Engineer: The target is a PaaI family thioesterase from Bacillales: MANNLSTRKEIIFKTLQAEPYANFLGFKLISAEDGCAVAEVMPTENMLNSHGTVHGGVIFSIADFVFAAASNSYGQIAVGVNNNINYLSAAFPNKLLRAEAKEVRRTRKLAWYSIKVFSEDELVATMEAMVYVKSEYFVKE

The starting antibody Fv, numbered sequentially along each chain, is: VH: QVQLVQSGAEVKKPGASVKVSCKAFGYTFTDSFMHWVRQAPGQGLEWVGWISGFSGFTRYAQKFQGRVTMTRDTSISTAYMELSRLRSDDTAVYYCARVNPSLGLAFGSWGQGTMVTVSS VL: DIQMTQSPSSVSASVGDRVTIACQASQYISDELNWYQQRPGKAPQLLIYKASNLESGVPSRFSGSGSGTDFTLTINSLQPEDFATYYCQQTYNSPTTFGGGTKLEIK

Predicted starting complex, target first:
Amino acid sequence: MANNLSTRKEIIFKTLQAEPYANFLGFKLISAEDGCAVAEVMPTENMLNSHGTVHGGVIFSIADFVFAAASNSYGQIAVGVNNNINYLSAAFPNKLLRAEAKEVRRTRKLAWYSIKVFSEDELVATMEAMVYVKSEYFVKE
Amino acid sequence: QVQLVQSGAEVKKPGASVKVSCKAFGYTFTDSFMHWVRQAPGQGLEWVGWISGFSGFTRYAQKFQGRVTMTRDTSISTAYMELSRLRSDDTAVYYCARVNPSLGLAFGSWGQGTMVTVSS
Amino acid sequence: DIQMTQSPSSVSASVGDRVTIACQASQYISDELNWYQQRPGKAPQLLIYKASNLESGVPSRFSGSGSGTDFTLTINSLQPEDFATYYCQQTYNSPTTFGGGTKLEIK
Repeated sequence: MANNLSTRKEIIFKTLQAEPYANFLGFKLISAEDGCAVAEVMPTENMLNSHGTVHGGVIFSIADFVFAAASNSYGQIAVGVNNNINYLSAAFPNKLLRAEAKEVRRTRKLAWYSIKVFSEDELVATMEAMVYVKSEYFVKE
Repeated sequence: QVQLVQSGAEVKKPGASVKVSCKAFGYTFTDSFMHWVRQAPGQGLEWVGWISGFSGFTRYAQKFQGRVTMTRDTSISTAYMELSRLRSDDTAVYYCARVNPSLGLAFGSWGQGTMVTVSS
Repeated sequence: DIQMTQSPSSVSASVGDRVTIACQASQYISDELNWYQQRPGKAPQLLIYKASNLESGVPSRFSGSGSGTDFTLTINSLQPEDFATYYCQQTYNSPTTFGGGTKLEIK
């Protein structure tokens, strides 16, 4: 087992990318480090609502994915306890959907995140979210 | 009102680097991307790349991969574009531009441009 | 990458003329085509977005049309301030790309 910092970060990234639900939706984790994360997907026809735009559920799911990746980017287990999303405009199937998460604050037991979702470079949603931070780690300290 | 204000003209020798700034006013900087577009004398417009104001993540045109670095400072709502290993054909006006809400993905706001001259 | 071809590369016209500028995409781009005006020594300014929508403050003598691959910008009753270079831009696929420009000159 490797004991250096870069190996630990690599294990964390691989674990976060391996999320079965994200893989089912085809989300690609671009980065996850220091309470920040970025993910993207090119929407497929199965991701559209009845009006031909990207389903709000997909937008929420990629926002939730980067929130989970950001909050767990330290290797410590953190569990989502609140998400509040606002949908600002439509996202379109031929435009890359990108979610970006940033940590606002972290304490021993709680952490808060700000998430933005873009269709190409148009802001389509914002999310504020909170985790409960557990004492357990999913990778060696 | 949205306003993008760029740094002044630069004269550089081949092999040097240049860093152009773009200060944004009149919108939430972290809600948008900043695009960079250049225009060589007598030529058309060429997209260089963008940076997310929120995350700092970047995307560059393939032509500039490895030579361009875009950064931003959210505390002063400023984006930067640095182009390294300058060549004479990098002589151009460099613009920052922003997609305005409700205009699709059109660049509704442009900086005044920064002339970068690369000469021996 | 989607290539944008503008024609003509230049046109000479008189005040009061009607001028039409064409832009063709190398593949389908829906209505995601924008038009810019650039006066000498100035930054580009948005005229038309999504093929046919006039930006605020743009005179009604400007109009855009087209969908798919073939687009036009039309200037009815040309005015002295309209002598500039015009660029189209597609925003359908990344990376965004521009046409080569059309220089409108006074006859």

Analyst: All structures and binding changes here are computed predictions, not measurements.

Engineer: The first step is heavy-chain Phe54Gln, in CDR-H2. What happens?

Analyst: It brings a large predicted loss. Phe54 lies against target Glu100, Ala101, Lys102, Ser114 and Lys116, with a backbone hydrogen bond to Lys102. With glutamine, no reliable binding arrangement emerges. A flexible amide probably cannot cover these strands as the broad ring does.

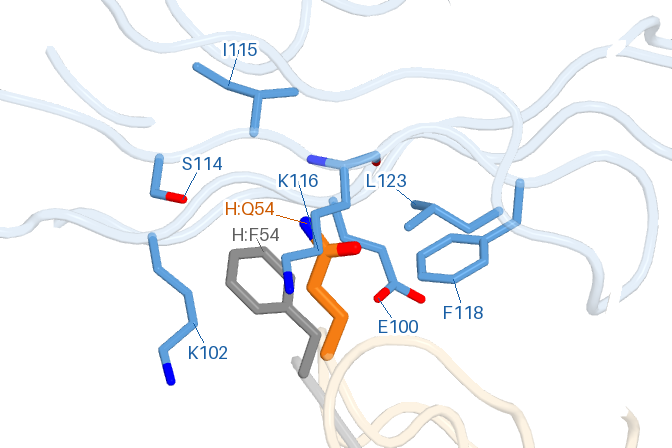
Heavy-chain Phe54Gln is overlaid on the earlier pose near target Glu100, Lys102 and Lys116, with the old side chain gray, the new one orange and target residues blue. These views use one predicted model apiece and draw its polar contacts as dashes; the text goes by what most predictions agree on, which may be fewer bonds.

Engineer: What about light-chain Asn93Ser/Thr96Ser, in CDR-L3?

Analyst: The pair ranks higher and becomes the running best. Asn93 grazes target Asn94 and Lys95, Ser93 grazes only Lys95, and position 96 has no lasting contact either way. Heavy-chain Phe54 also loses contact with target Ala101. These contacts don't explain the gain, and neither edit can be credited alone.

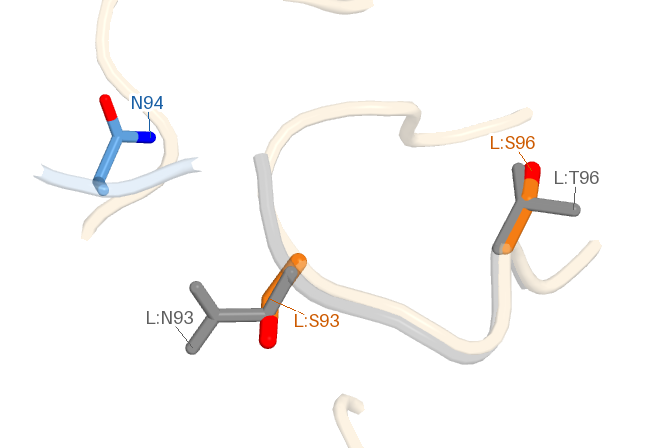
Light-chain Asn93Ser/Thr96Ser is shown with target Asn94.

Engineer: How does heavy-chain His35Phe, in CDR-H1, fare?

Analyst: It is predicted to destabilize the complex severely. His35 hydrogen-bonds to target Asp121, whereas the variant cannot be placed with confidence. Phenylalanine keeps a ring but lacks the nitrogens, which likely leaves the carboxylate without a partner.

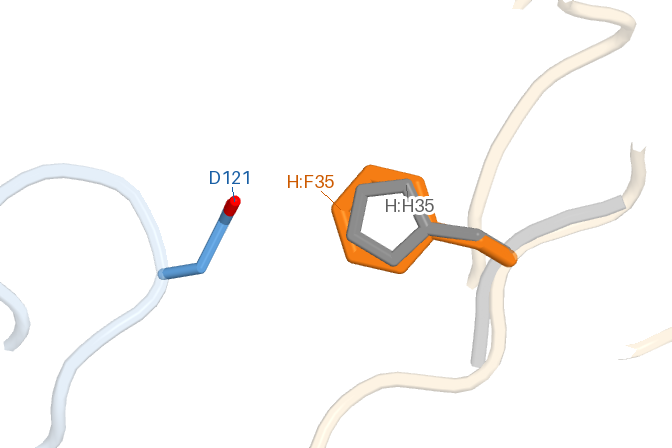
Heavy-chain His35Phe is shown with target Asp121.

Engineer: And heavy-chain Leu105Asp, in CDR-H3?

Analyst: That is far inferior by the score. Leu105 rests against target Lys95 and Glu120, and the aspartate version has no dependable pose. The edit removes nonpolar surface and puts a negative charge near target Glu120 and Asp121, where repulsion may outweigh any attraction to the lysine.

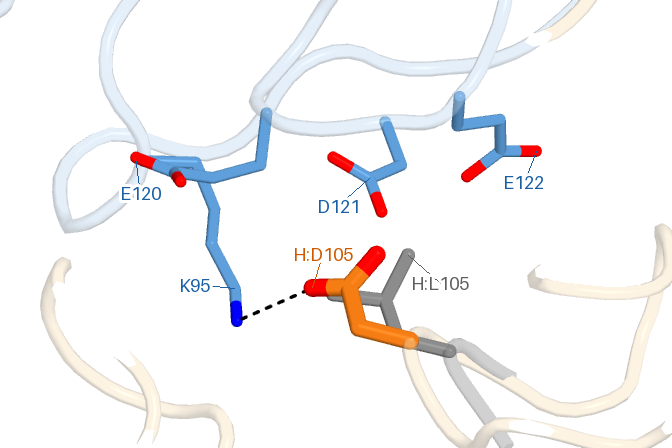
Heavy-chain Leu105Asp appears beside target Lys95, Glu120, Asp121 and Glu122.

Engineer: Back at heavy-chain position 54, what does Phe54Ile do?

Analyst: It ranks far lower than the running best. The ring's contacts with target Glu100, Lys102, Ser114 and Lys116 give way to an uncertain arrangement. Since both glutamine and isoleucine lose, hydrophobicity alone seems insufficient, and the ring's size and flatness probably matter.

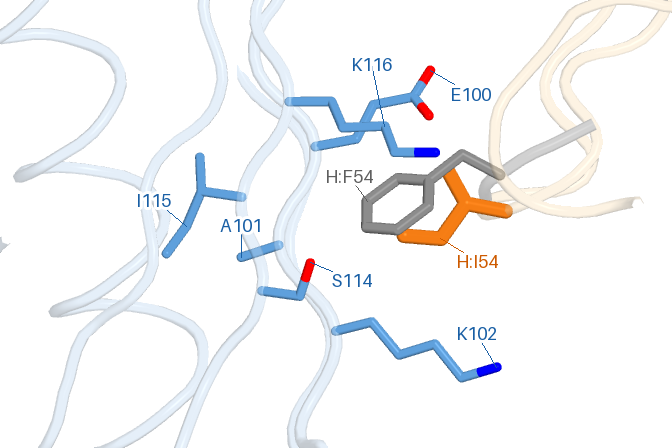
Heavy-chain Phe54Ile is shown near target Glu100, Lys102, Ser114 and Lys116.

Engineer: The next step is heavy-chain Asp31Asn, in CDR-H1. What is the result?

Analyst: A predicted gain, so the edit is carried forward. Asp31 forms a salt bridge with target Lys116; Asn31 makes a hydrogen bond instead and keeps the contact with target Leu123. A neutral amide may cost less to withdraw from water, or may better suit a surface with so many acidic residues.

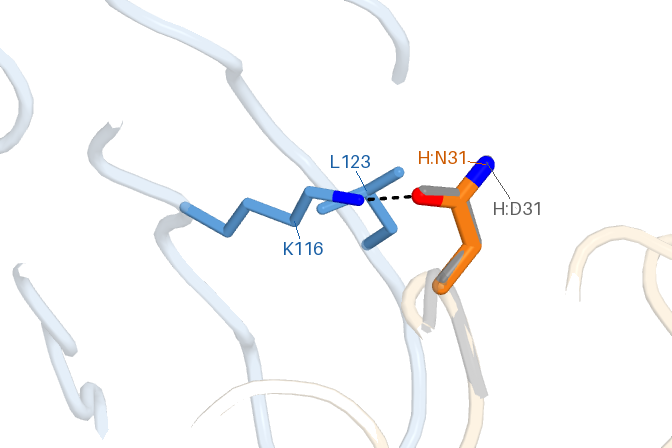
Heavy-chain Asp31Asn appears with target Lys116 and Leu123.

Engineer: What comes of heavy-chain Ser55Phe, in CDR-H2?

Analyst: It is computed to be strongly unfavorable. Ser55 sits against target Glu100 and hydrogen-bonds to it, while the variant finds no convincing fit. Phenylalanine removes the hydroxyl and adds considerable bulk, and either change could be responsible.

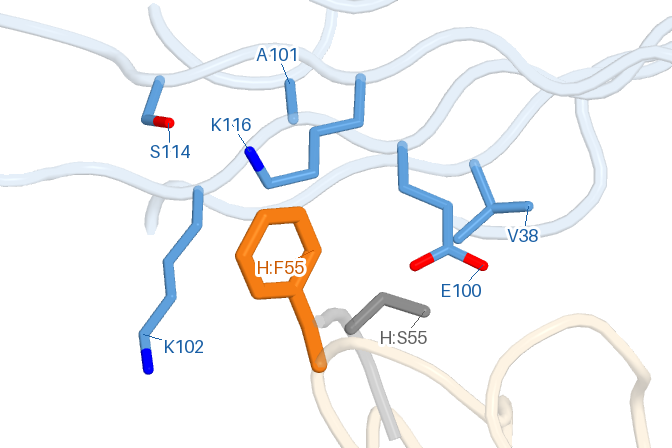
Heavy-chain Ser55Phe is shown near target Val38, Glu100 and Lys102.

Engineer: And heavy-chain Arg59Tyr, in the same CDR?

Analyst: The predicted loss is large. Arg59 forms a salt bridge with target Glu40, although it also lies near the like charge of target Arg98. Tyrosine would remove both interactions, and its pose is unresolved. I infer that the salt bridge is worth more than the repulsion costs.

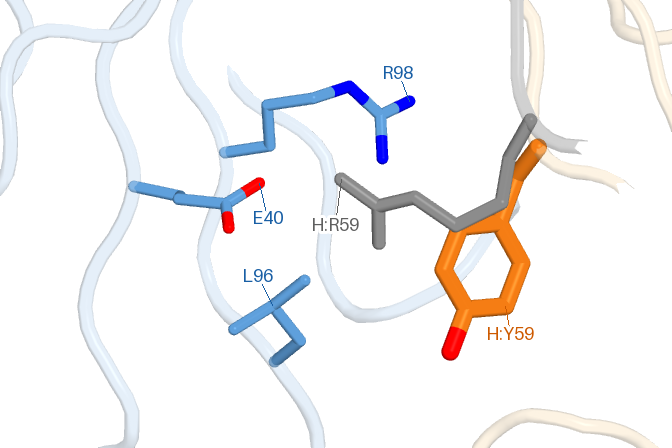
Heavy-chain Arg59Tyr appears with target Glu40, Leu96 and Arg98.

Engineer: How does light-chain Ser94His, in CDR-L3, compare?

Analyst: It is superior by the score and joins the running best. Both side chains only brush target Glu120. Elsewhere, heavy-chain Pro101 gains contact with target Glu122, while two hydrogen bonds disappear: heavy-chain Thr30 to target Lys116, and a backbone bond between light-chain Tyr92 and target Lys95. The interface may settle differently, but the contacts offer no clear cause for the gain.

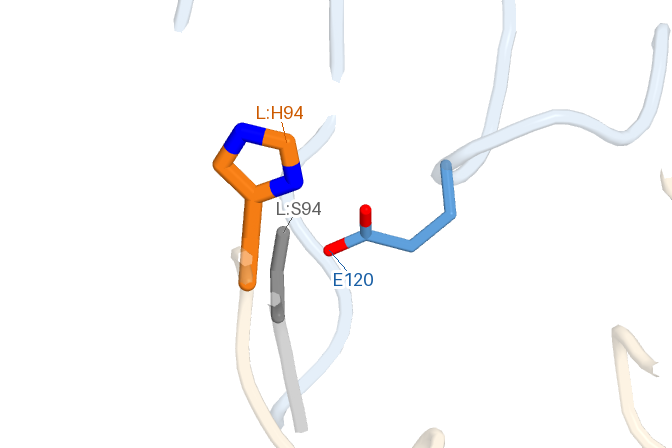
Light-chain Ser94His is shown with target Glu120.

Engineer: What about light-chain Tyr92Asp, in that same loop?

Analyst: It ranks far lower. By now Tyr92 only skims target Asn94 and Lys95, yet the variant lacks a trustworthy pose. Such faint contacts don't account for the loss, though the ring might support the loop's shape.

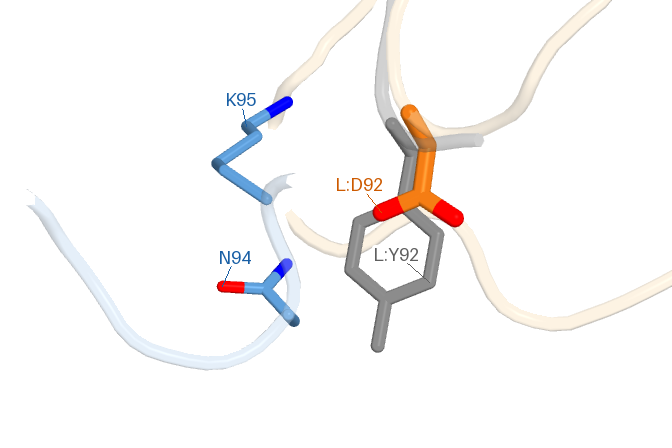
Light-chain Tyr92Asp is overlaid on the earlier pose beside target Asn94 and Lys95.

Engineer: Returning to CDR-H2, what does heavy-chain Ser55Met give?

Analyst: It is predicted to destabilize the complex greatly. Methionine cannot reproduce the serine's hydrogen bond to target Glu100, and no clear binding mode remains. A flexible chain and a rigid ring both lose here, suggesting a need for small size, a hydroxyl or both.

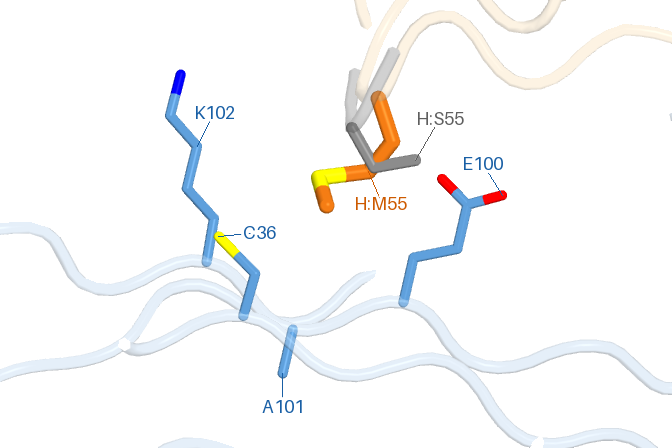
Heavy-chain Ser55Met appears with target Cys36, Glu100, Ala101 and Lys102.

Engineer: And heavy-chain Val99Asn, in CDR-H3?

Analyst: This step is computed to be highly unfavorable. Val99 presses against target Asp121. Asparagine could in principle hydrogen-bond there, but the variant's placement is uncertain. Valine's compact, branched shape may matter more than an additional polar group.

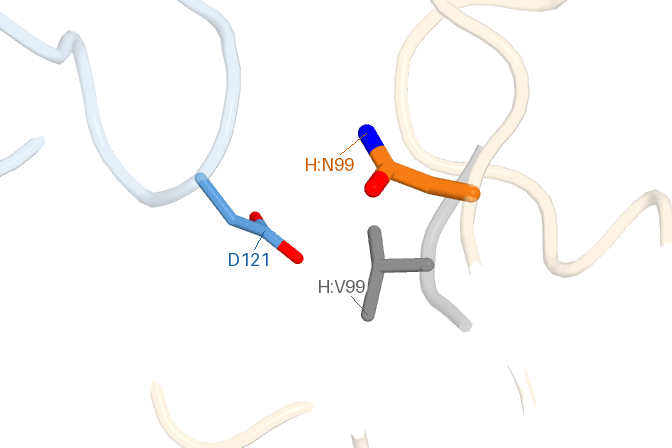
Heavy-chain Val99Asn is shown with target Asp121.

Engineer: What happens with heavy-chain Phe33Leu, in CDR-H1?

Analyst: It is predicted to stabilize the complex, and it is kept. Phe33 contacts target Phe118 and Asp121, while leucine retains only Asp121. Meanwhile, target Arg98 gains contact with heavy-chain Phe57 and is no longer close to heavy-chain Arg59. The smaller side chain may let its neighbors settle with less charge repulsion.

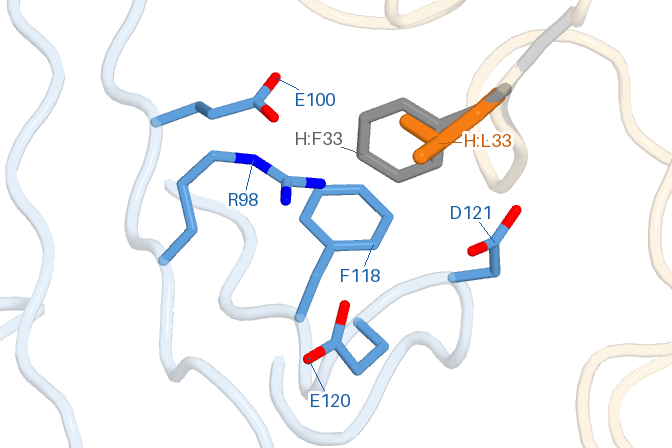
Heavy-chain Phe33Leu appears near target Arg98, Phe118 and Asp121.

Engineer: And heavy-chain Leu33Ser, at that position?

Analyst: It is far inferior by the score, so leucine stays. Leu33 sits firmly against target Asp121, whereas serine scarcely reaches target Arg98 and Asp121. The position apparently can do without a ring but needs enough nonpolar bulk to fill the space.

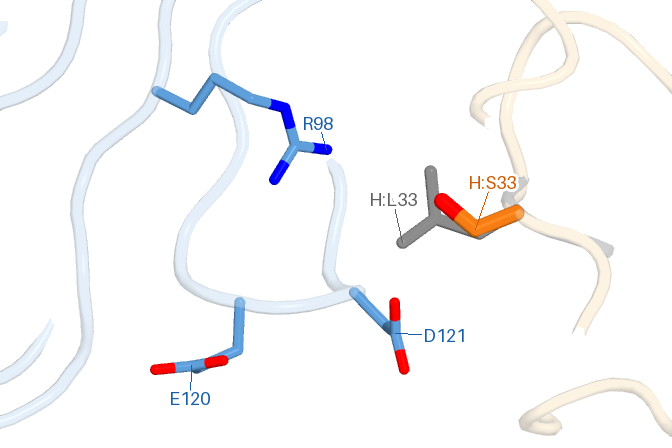
Heavy-chain Leu33Ser is shown with target Arg98, Glu120 and Asp121.

Engineer: Which design is best overall?

Analyst: The one carrying heavy-chain Asp31Asn/Phe33Leu and light-chain Asn93Ser/Ser94His/Thr96Ser. It ranks far higher than the start, and its interface is predicted with confidence: VH: QVQLVQSGAEVKKPGASVKVSCKAFGYTFTNSLMHWVRQAPGQGLEWVGWISGFSGFTRYAQKFQGRVTMTRDTSISTAYMELSRLRSDDTAVYYCARVNPSLGLAFGSWGQGTMVTVSS VL: DIQMTQSPSSVSASVGDRVTIACQASQYISDELNWYQQRPGKAPQLLIYKASNLESGVPSRFSGSGSGTDFTLTINSLQPEDFATYYCQQTYSHPSTFGGGTKLEIK

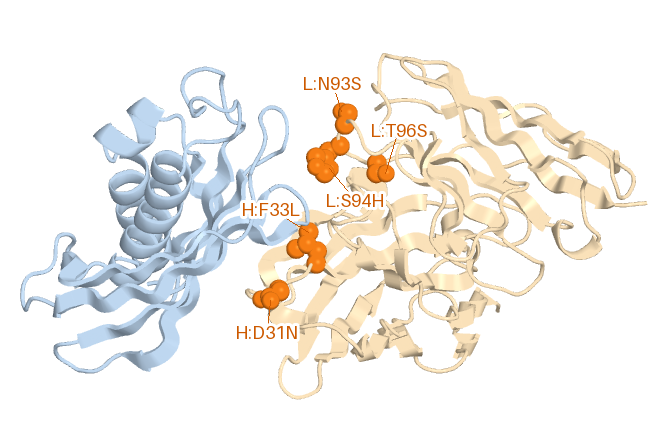
The whole final complex shows the target in pale blue and the binder in pale orange, with side chains that differ from the start as orange spheres.

Engineer: So what does this target want from a binder?

Analyst: The predictions favor an interface carried mainly by the heavy chain. Against the target's strands, they favor an aromatic ring at heavy-chain 54, a small hydrogen-bonding residue at 55 for target Glu100, and arginine at 59 for target Glu40. At heavy-chain 31, a neutral amide is preferred to an acid. Around target Asp121, they favor heavy-chain His35 as the polar partner, surrounded by aliphatic Leu33, Val99 and Leu105.

On the light chain, Glu32 keeps a salt bridge to target Lys95, though no edit tests it. The favored CDR-L3 has Tyr92, His94 and the Ser93/Ser96 pair, despite little direct contact.

The predictions disfavor bulk at heavy-chain 55, removing the ring at heavy-chain 54 or light-chain 92, and taking away the partners of target Glu40 and Asp121. They also disfavor polar replacements at heavy-chain 33, 99 and 105: even this highly charged surface appears to need nonpolar packing around its hydrogen bonds.